# Substitutions in a nanobody against E. coli YrdA

Target, protein YrdA from Escherichia coli: MSDVLRPYRDLFPQIGQRVMIDDSSVVIGDVRLADDVGIWPLVVIRGDVHYVQIGARTNIQDGSMLHVTHKSSYNPDGNPLTIGEDVTVGHKVMLHGCTIGNRVLVGMGSILLDGAIVEDDVMIGAGSLVPQNKRLESGYLYLGSPVKQIRPLSDEEKAGLRYSANNYVKWKDEYLDQGNQTQP

Starting nanobody binder (numbered sequentially along the chain): EVQLVESGGGVVQPGGSLRLSCAASGFTISDNIMYWYRQAAGIERELIASIFKNIATRYVDSVKGRFTISRDNSENTMYLQMNSLRAEDTGLYYCATNLKVGRDYSKVWGQGTLVTVSS

Computed backbone of the complex, before any changes:
Amino acid sequence: MSDVLRPYRDLFPQIGQRVMIDDSSVVIGDVRLADDVGIWPLVVIRGDVHYVQIGARTNIQDGSMLHVTHKSSYNPDGNPLTIGEDVTVGHKVMLHGCTIGNRVLVGMGSILLDGAIVEDDVMIGAGSLVPQNKRLESGYLYLGSPVKQIRPLSDEEKAGLRYSANNYVKWKDEYLDQGNQTQP
Amino acid sequence: EVQLVESGGGVVQPGGSLRLSCAASGFTISDNIMYWYRQAAGIERELIASIFKNIATRYVDSVKGRFTISRDNSENTMYLQMNSLRAEDTGLYYCATNLKVGRDYSKVWGQGTLVTVSS
């Protein structure tokens, strides 16, 4: 029977408070999960050759893969994976060695590559590709493979980014209540 | 009820030794990751050592060779042997673990024990 939280060498995940991690998911090595993070089913987070850091109230939805790039002579700093607060990472998203700010929606099926930087308050449409080292400026919708900047977000859409994260916190709490065996 | 209680802190001169204890209740330490953190004044808590089963023991560079983490599963107690203490080792020392209830993961902290290294 495999543990959900696993070491890599001497590195072990560090967990905040009220973190949901489904039994089908795997979190390996130097992975730092802040308070109220939700890791939904069939997610793989592997912080082996660099670190992964995920901010408070962020949700990583079903089937997503999170990985990093090692330090080398070609890339002396490597590429860690950092994700801010109140981020929604949709189903089957591939995040590899990128930086994501706060209040971001990463649409299902998207791929974000090494060195990409997503600023705060960004929406990325489903099935998008964010190329290596691409910077997505705050306050816009991005879509496509590769992504294009489509239009500014409305006030309602910006508010919706935090609303989405808050909803997933509520939903993970309901999920946890069923798993805590507090029911008669 | 899950609890972690640290003890063994005190005042010691540079070069001295102390042994900290972390007594656990409400869960078994043998199959859980156990941590030692320290917190100097004005600084965030930093992980300094950890032990997971017989597989992984970690130390930060600043304590390697001076500190030894260990545990006694029969007493459900973790230890930190601190040798060659330095002024910069002064701070509150906390033990911690991950508590899993179903799919809910939370870190559990002890209340801390103070170590003062002064000449």

All structures and binding outcomes described here were computed predictions, and none was measured experimentally.

1. The first variant changed the binder from F to L at position 52 in CDR2 and from D to I at position 104 in CDR3. Predicted binding was improved, and it became the incumbent, the best design so far and the basis for further substitutions. L52 lay against target P7 and F12, just as the phenylalanine had. D104 had touched only target L176, whereas I104 also reached R18, V19, M20, K172 and Y175, and binder Y105 gained a backbone hydrogen bond with target R18. A nonpolar side chain plausibly suited the patch around target M20 and L176, although neither substitution was tested alone.

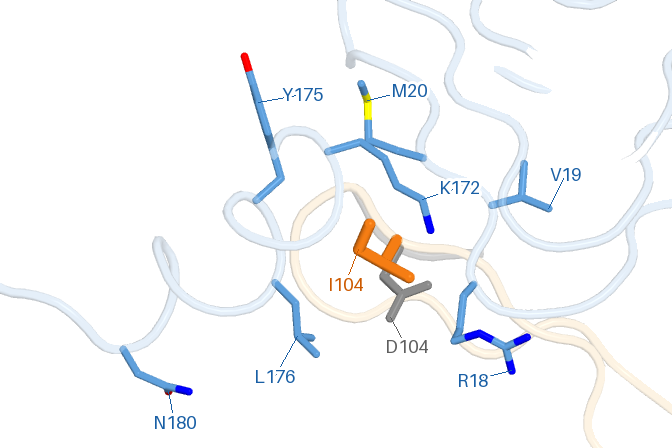
D to I at position 104, with the old side chain in gray, the new one in orange and target residues including R18, M20, Y175 and L176 in blue. The close-ups each come from a single predicted structure, whose polar contacts are dashed; the description keeps to bonds found in a majority of the models.

2. R to Y at position 58 in CDR2 was paired with S to N at position 106 in CDR3. Predicted binding was essentially unchanged, so the incumbent stayed. Y58 kept the arginine's contact with target D10 and added L11. N106, like the serine, hydrogen bonded to the backbone of target R18, but no longer rested on Q17. Other contacts came and went, and the gains and losses may have cancelled.

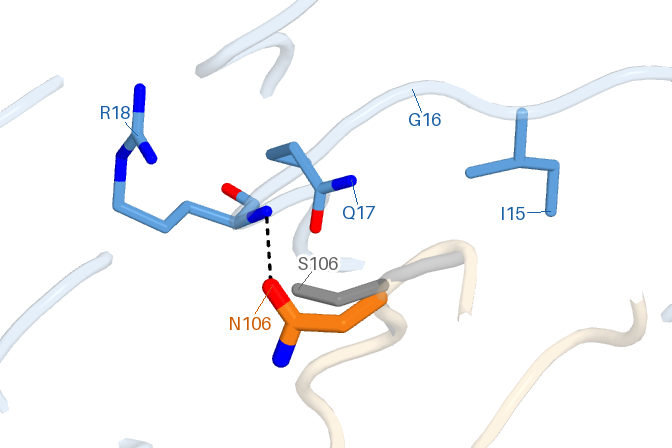
S to N at position 106, beside target I15, G16, Q17 and R18.

3. Within CDR3, N to I at position 98 and R to I at position 103 gave higher predicted affinity, and both were carried forward. I98 added target L5 to the existing contact with I15, placing a hydrophobic side chain between hydrophobic partners. I103 gave up the arginine's salt bridge to target D22 but still lay against M20, D22 and Y175 and kept the backbone hydrogen bond with I21. The salt bridge thus appeared dispensable, though the gain belonged to the pair.

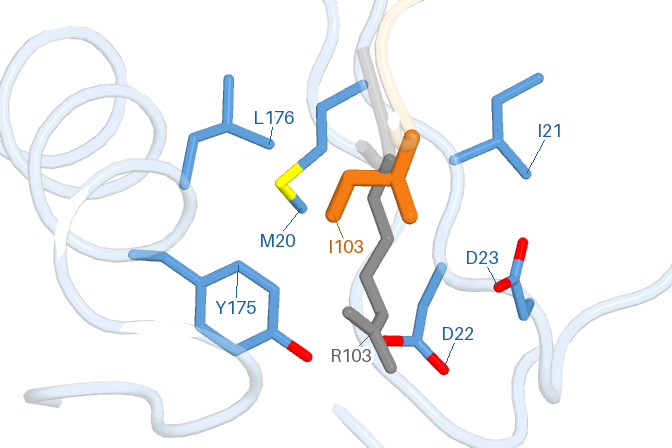
R to I at position 103, near target M20, I21, D22 and Y175.

4. With S to N at position 106 and K to S at position 107, both in CDR3, the modelled interaction probably got weaker, and the incumbent was kept. N106 again lost the contact with target Q17. S107 retained the lysine's main-chain bonds to target G16 and Q17 and added hydrogen bonds to Q17 and the I15 backbone. Further off, binder Y35 exchanged its bond to the target P13 backbone for contact with F12, and binder L52 came away from target F12. These mixed changes gave no clear explanation.

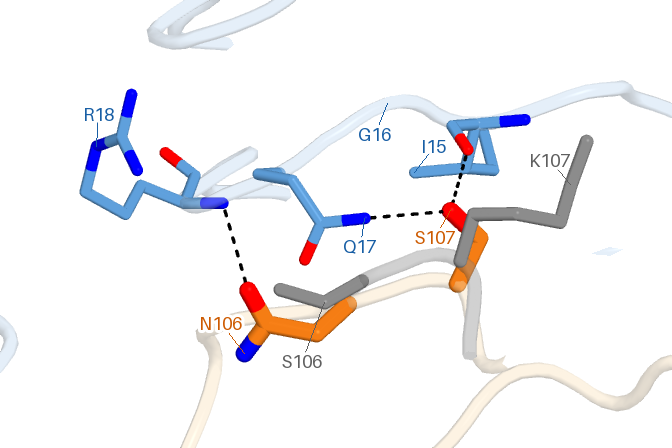
K to S at position 107 and S to N at position 106, along target I15 to R18.

5. The next variant carried Y to M at position 105 and K to F at position 107 in CDR3. It was a far poorer predicted binder and was dropped. Y105 had nestled against target V4, L5 and I21 while its backbone paired with R18 and V19. The binder now sat differently, with M105 pairing with target I21 in place of binder I103. F107 touched target I15 but lacked the lysine's backbone bonds to G16 and Q17. Disrupted backbone pairing along CDR3 was a likely cause, and either substitution could have triggered it.

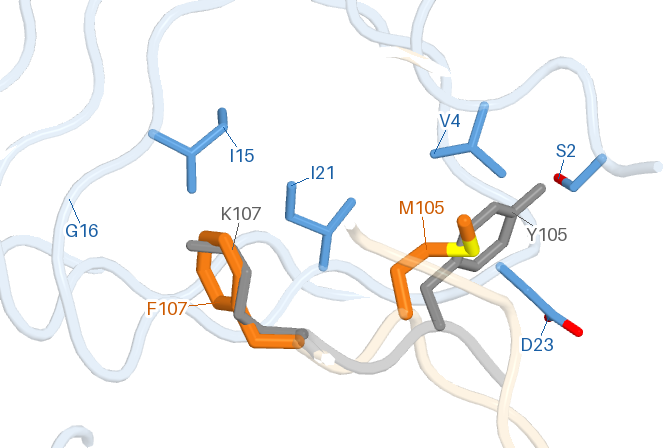
Y to M at position 105 and K to F at position 107, with the old binder overlaid on the new pose near target S2, V4, I15 and I21.

6. Three CDR3 substitutions were combined: I to N at position 98, I to R at position 103 and I to E at position 104. Together they were predicted to be roughly neutral, and the incumbent remained. N98 only grazed target L5 and I15. R103 regained the salt bridge to target D22 but left M20 and Y175, while E104 kept target R18 and L176 and lost M20. The contacts did not explain why so much lost packing cost so little, but the result suggested that none of these isoleucines was indispensable.

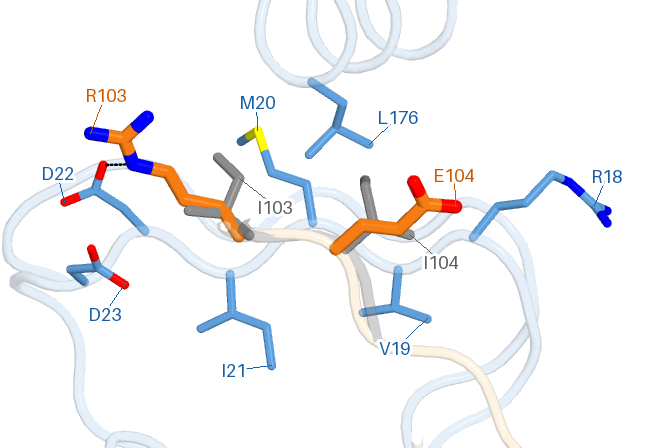
I to R at position 103 and I to E at position 104, with target R18, M20, D22 and L176.

7. R to K at position 58 in CDR2 came with I to F at position 98 in CDR3. Predicted binding was greatly reduced, and neither was kept. In the incumbent, R58 had only brushed target D10 and L11, while I98 sat against target L5 and I15. The variant could not be placed reliably on the target, so its contacts were unknown. An aromatic ring may have been too bulky at position 98.

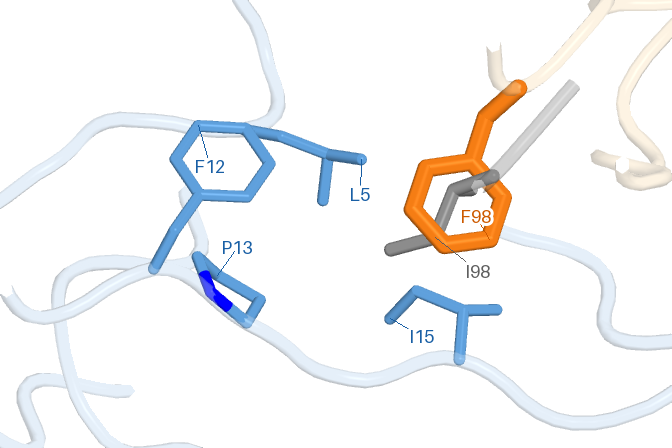
I to F at position 98, with target L5, F12, P13 and I15.

8. On its own, I to W at position 98 was predicted to be strongly deleterious and was rejected. Again, no dependable binding pose emerged. Here the loss could be assigned to position 98, supporting the inference that the space beside target L5 and I15 accommodated isoleucine but not a large ring.

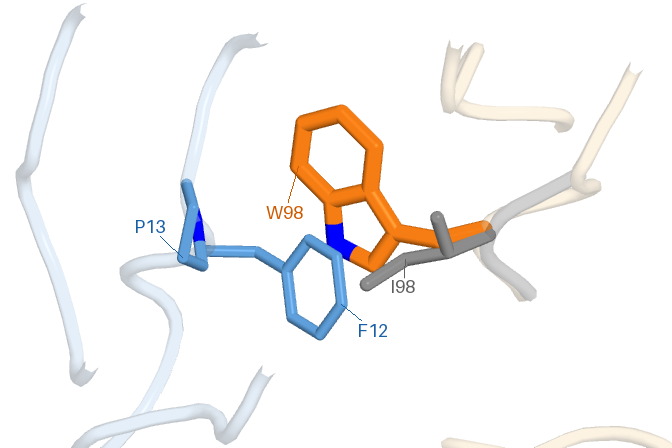
I to W at position 98, with the old binder overlaid on the new pose beside target F12 and P13.

9. This variant combined I to G at position 55 and R to Y at position 58 in CDR2 with I to Q at position 98. Predicted affinity was lower, leaving the incumbent in place. G55 lost the isoleucine's contact with target P7, and Y58 settled against target R9 and F12. Q98 hydrogen bonded to the backbone of target P13 and I15 and touched Q14 and I15, but not L5. The new polar bonds may not have repaid the lost hydrophobic contacts and the cost of stripping water from an amide.

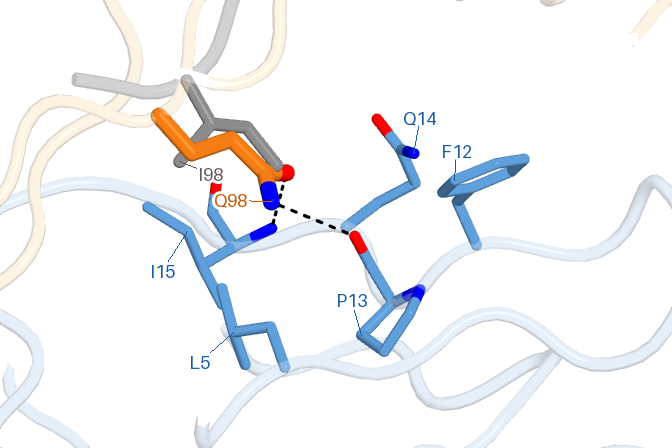
I to Q at position 98, among target L5, F12, P13, Q14 and I15.

10. When I to N at position 98 was joined by S to N at position 106, the modelled interaction got weaker, and the variant was set aside. N98 held on to target I15 but lost L5, and N106 kept its bond to the target R18 backbone but lost Q17. Reduced packing was a plausible cause, although each substitution had also appeared in a neutral combination.

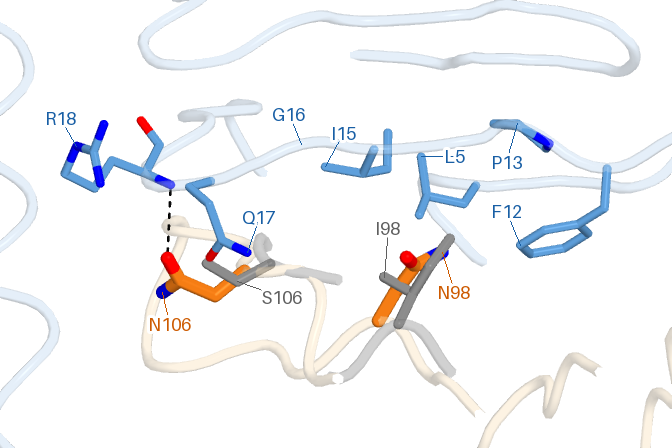
I to N at position 98 and S to N at position 106, with target L5, I15, Q17 and R18.

11. R to Y at position 58, S to N at position 106 and K to S at position 107 were then made together. The variant was a better predicted binder and became the incumbent. Where R58 had skimmed target D10 and L11, Y58 lay against R9 and F12. Binder Y35, L47 and S50 also closed on target F12, while binder I33 left it and Y35 lost its bond to target P13. N106 preserved the serine's contacts, and S107 added hydrogen bonds to target Q17 and the backbone of I15 and G16, which a short hydroxyl side chain can approach closely. Subsets of these substitutions had not helped in variants 2 and 4, so the benefit seemed to depend on the combination.

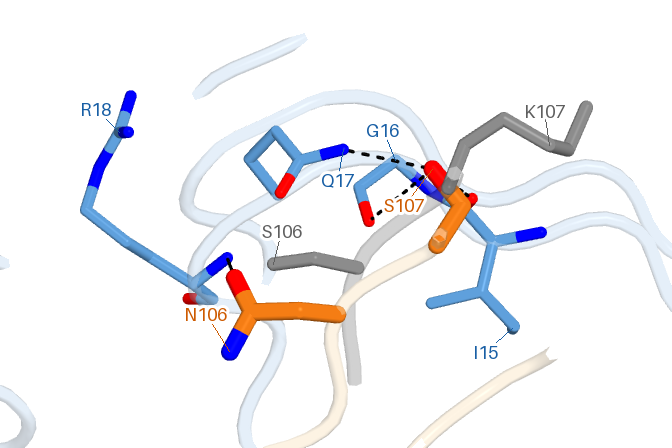
K to S at position 107 and S to N at position 106, beside target I15, G16, Q17 and R18.

12. A single substitution in CDR1, D to I at position 31, was predicted to be beneficial and was carried forward. Neither residue made a persistent contact with the target. Elsewhere, binder I33 returned to target F12 as binder Y35, L47 and S50 withdrew, and binder Y35 and Y37 formed hydrogen bonds to the target P13 backbone and Q14, respectively. The effect may have been indirect, since no contact at position 31 explained it.

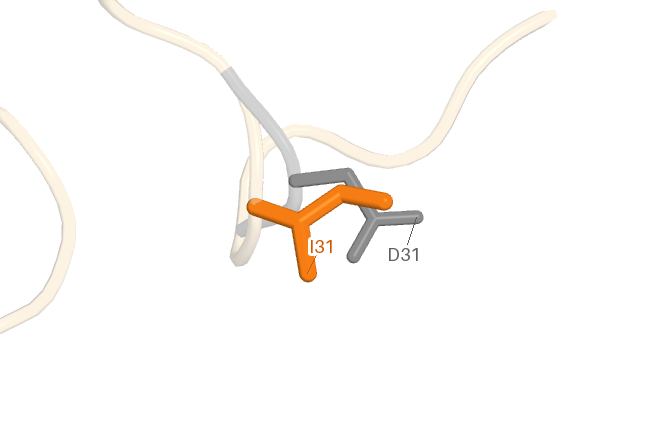
D to I at position 31, with the old binder overlaid on the new pose and no target residue close enough to draw.

13. I to G at position 55 and A to T at position 56 in CDR2 accompanied V to R at position 101 in CDR3. Predicted binding was reduced, and the incumbent stood. I55 had lightly touched target P7 and A56 had rested on target D10, but neither replacement held a lasting contact. R101 hydrogen bonded to target N180, where the valine had just reached Q181. The bonds from binder Y35 and Y37 to target P13 and Q14 also disappeared, and these losses together may have outweighed the new bond.

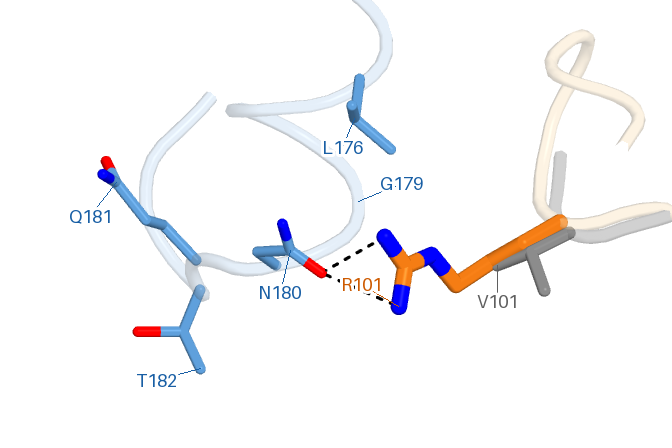
V to R at position 101, near target L176, N180 and Q181.

14. I to F at position 33 in CDR1 and V to I at position 101 in CDR3 gave much lower predicted affinity and were not adopted. F33 kept the contact with target F12 and added M1, while I101 remained marginal, brushing target N180 instead of Q181. Binder Y35 and Y37 lost their bonds to target P13 and Q14, and binder L52 left target P7. The larger ring may have displaced this face of the binder, though its effect was not isolated.

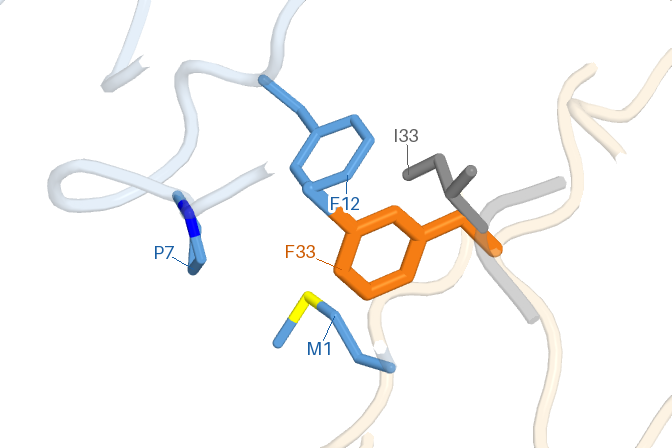
I to F at position 33, with target M1, P7 and F12.

The best design was variant 12, a far better predicted binder than the starting nanobody, with a confidently modelled interface. It differed from the start in carrying I31, L52, Y58, I98, I103, I104, N106 and S107.

Final sequence: EVQLVESGGGVVQPGGSLRLSCAASGFTISINIMYWYRQAAGIERELIASILKNIATYYVDSVKGRFTISRDNSENTMYLQMNSLRAEDTGLYYCATILKVGIIYNSVWGQGTLVTVSS

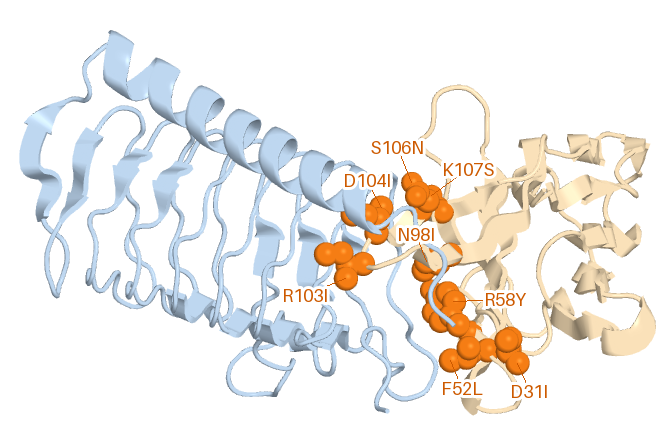
The final complex, with the target in pale blue, the binder in pale orange and the side chains that differ from the start as orange spheres.

The predictions favored a binder whose CDR3 backbone paired with the target loop from G16 to I21, through binder positions 103, 105 and 107. Hydrophobic side chains flanked this pairing: I98 on target L5 and I15, I103 and I104 around target M20, Y175 and L176, and Y105 on target L5 and I21. A polar set at 98, 103 and 104 was nevertheless tolerated. A small hydrogen-bonding serine at 107 was favored in company with N106 and Y58, and binder K100 kept a salt bridge to target D23.

Along target P7 to Q14, the predictions favored aliphatic binder residues at 33 and 52 against target F12, alanine at 56 and tyrosine at 58 beside target D10, and hydrogen bonds from binder Y35 and Y37. Isoleucine was preferred to aspartate at 31, outside the contact surface. Most disfavored were a large aromatic residue at 98, methionine at 105 together with phenylalanine at 107, and phenylalanine at 33 together with isoleucine at 101. Both combinations containing glycine at 55 also lowered predicted affinity.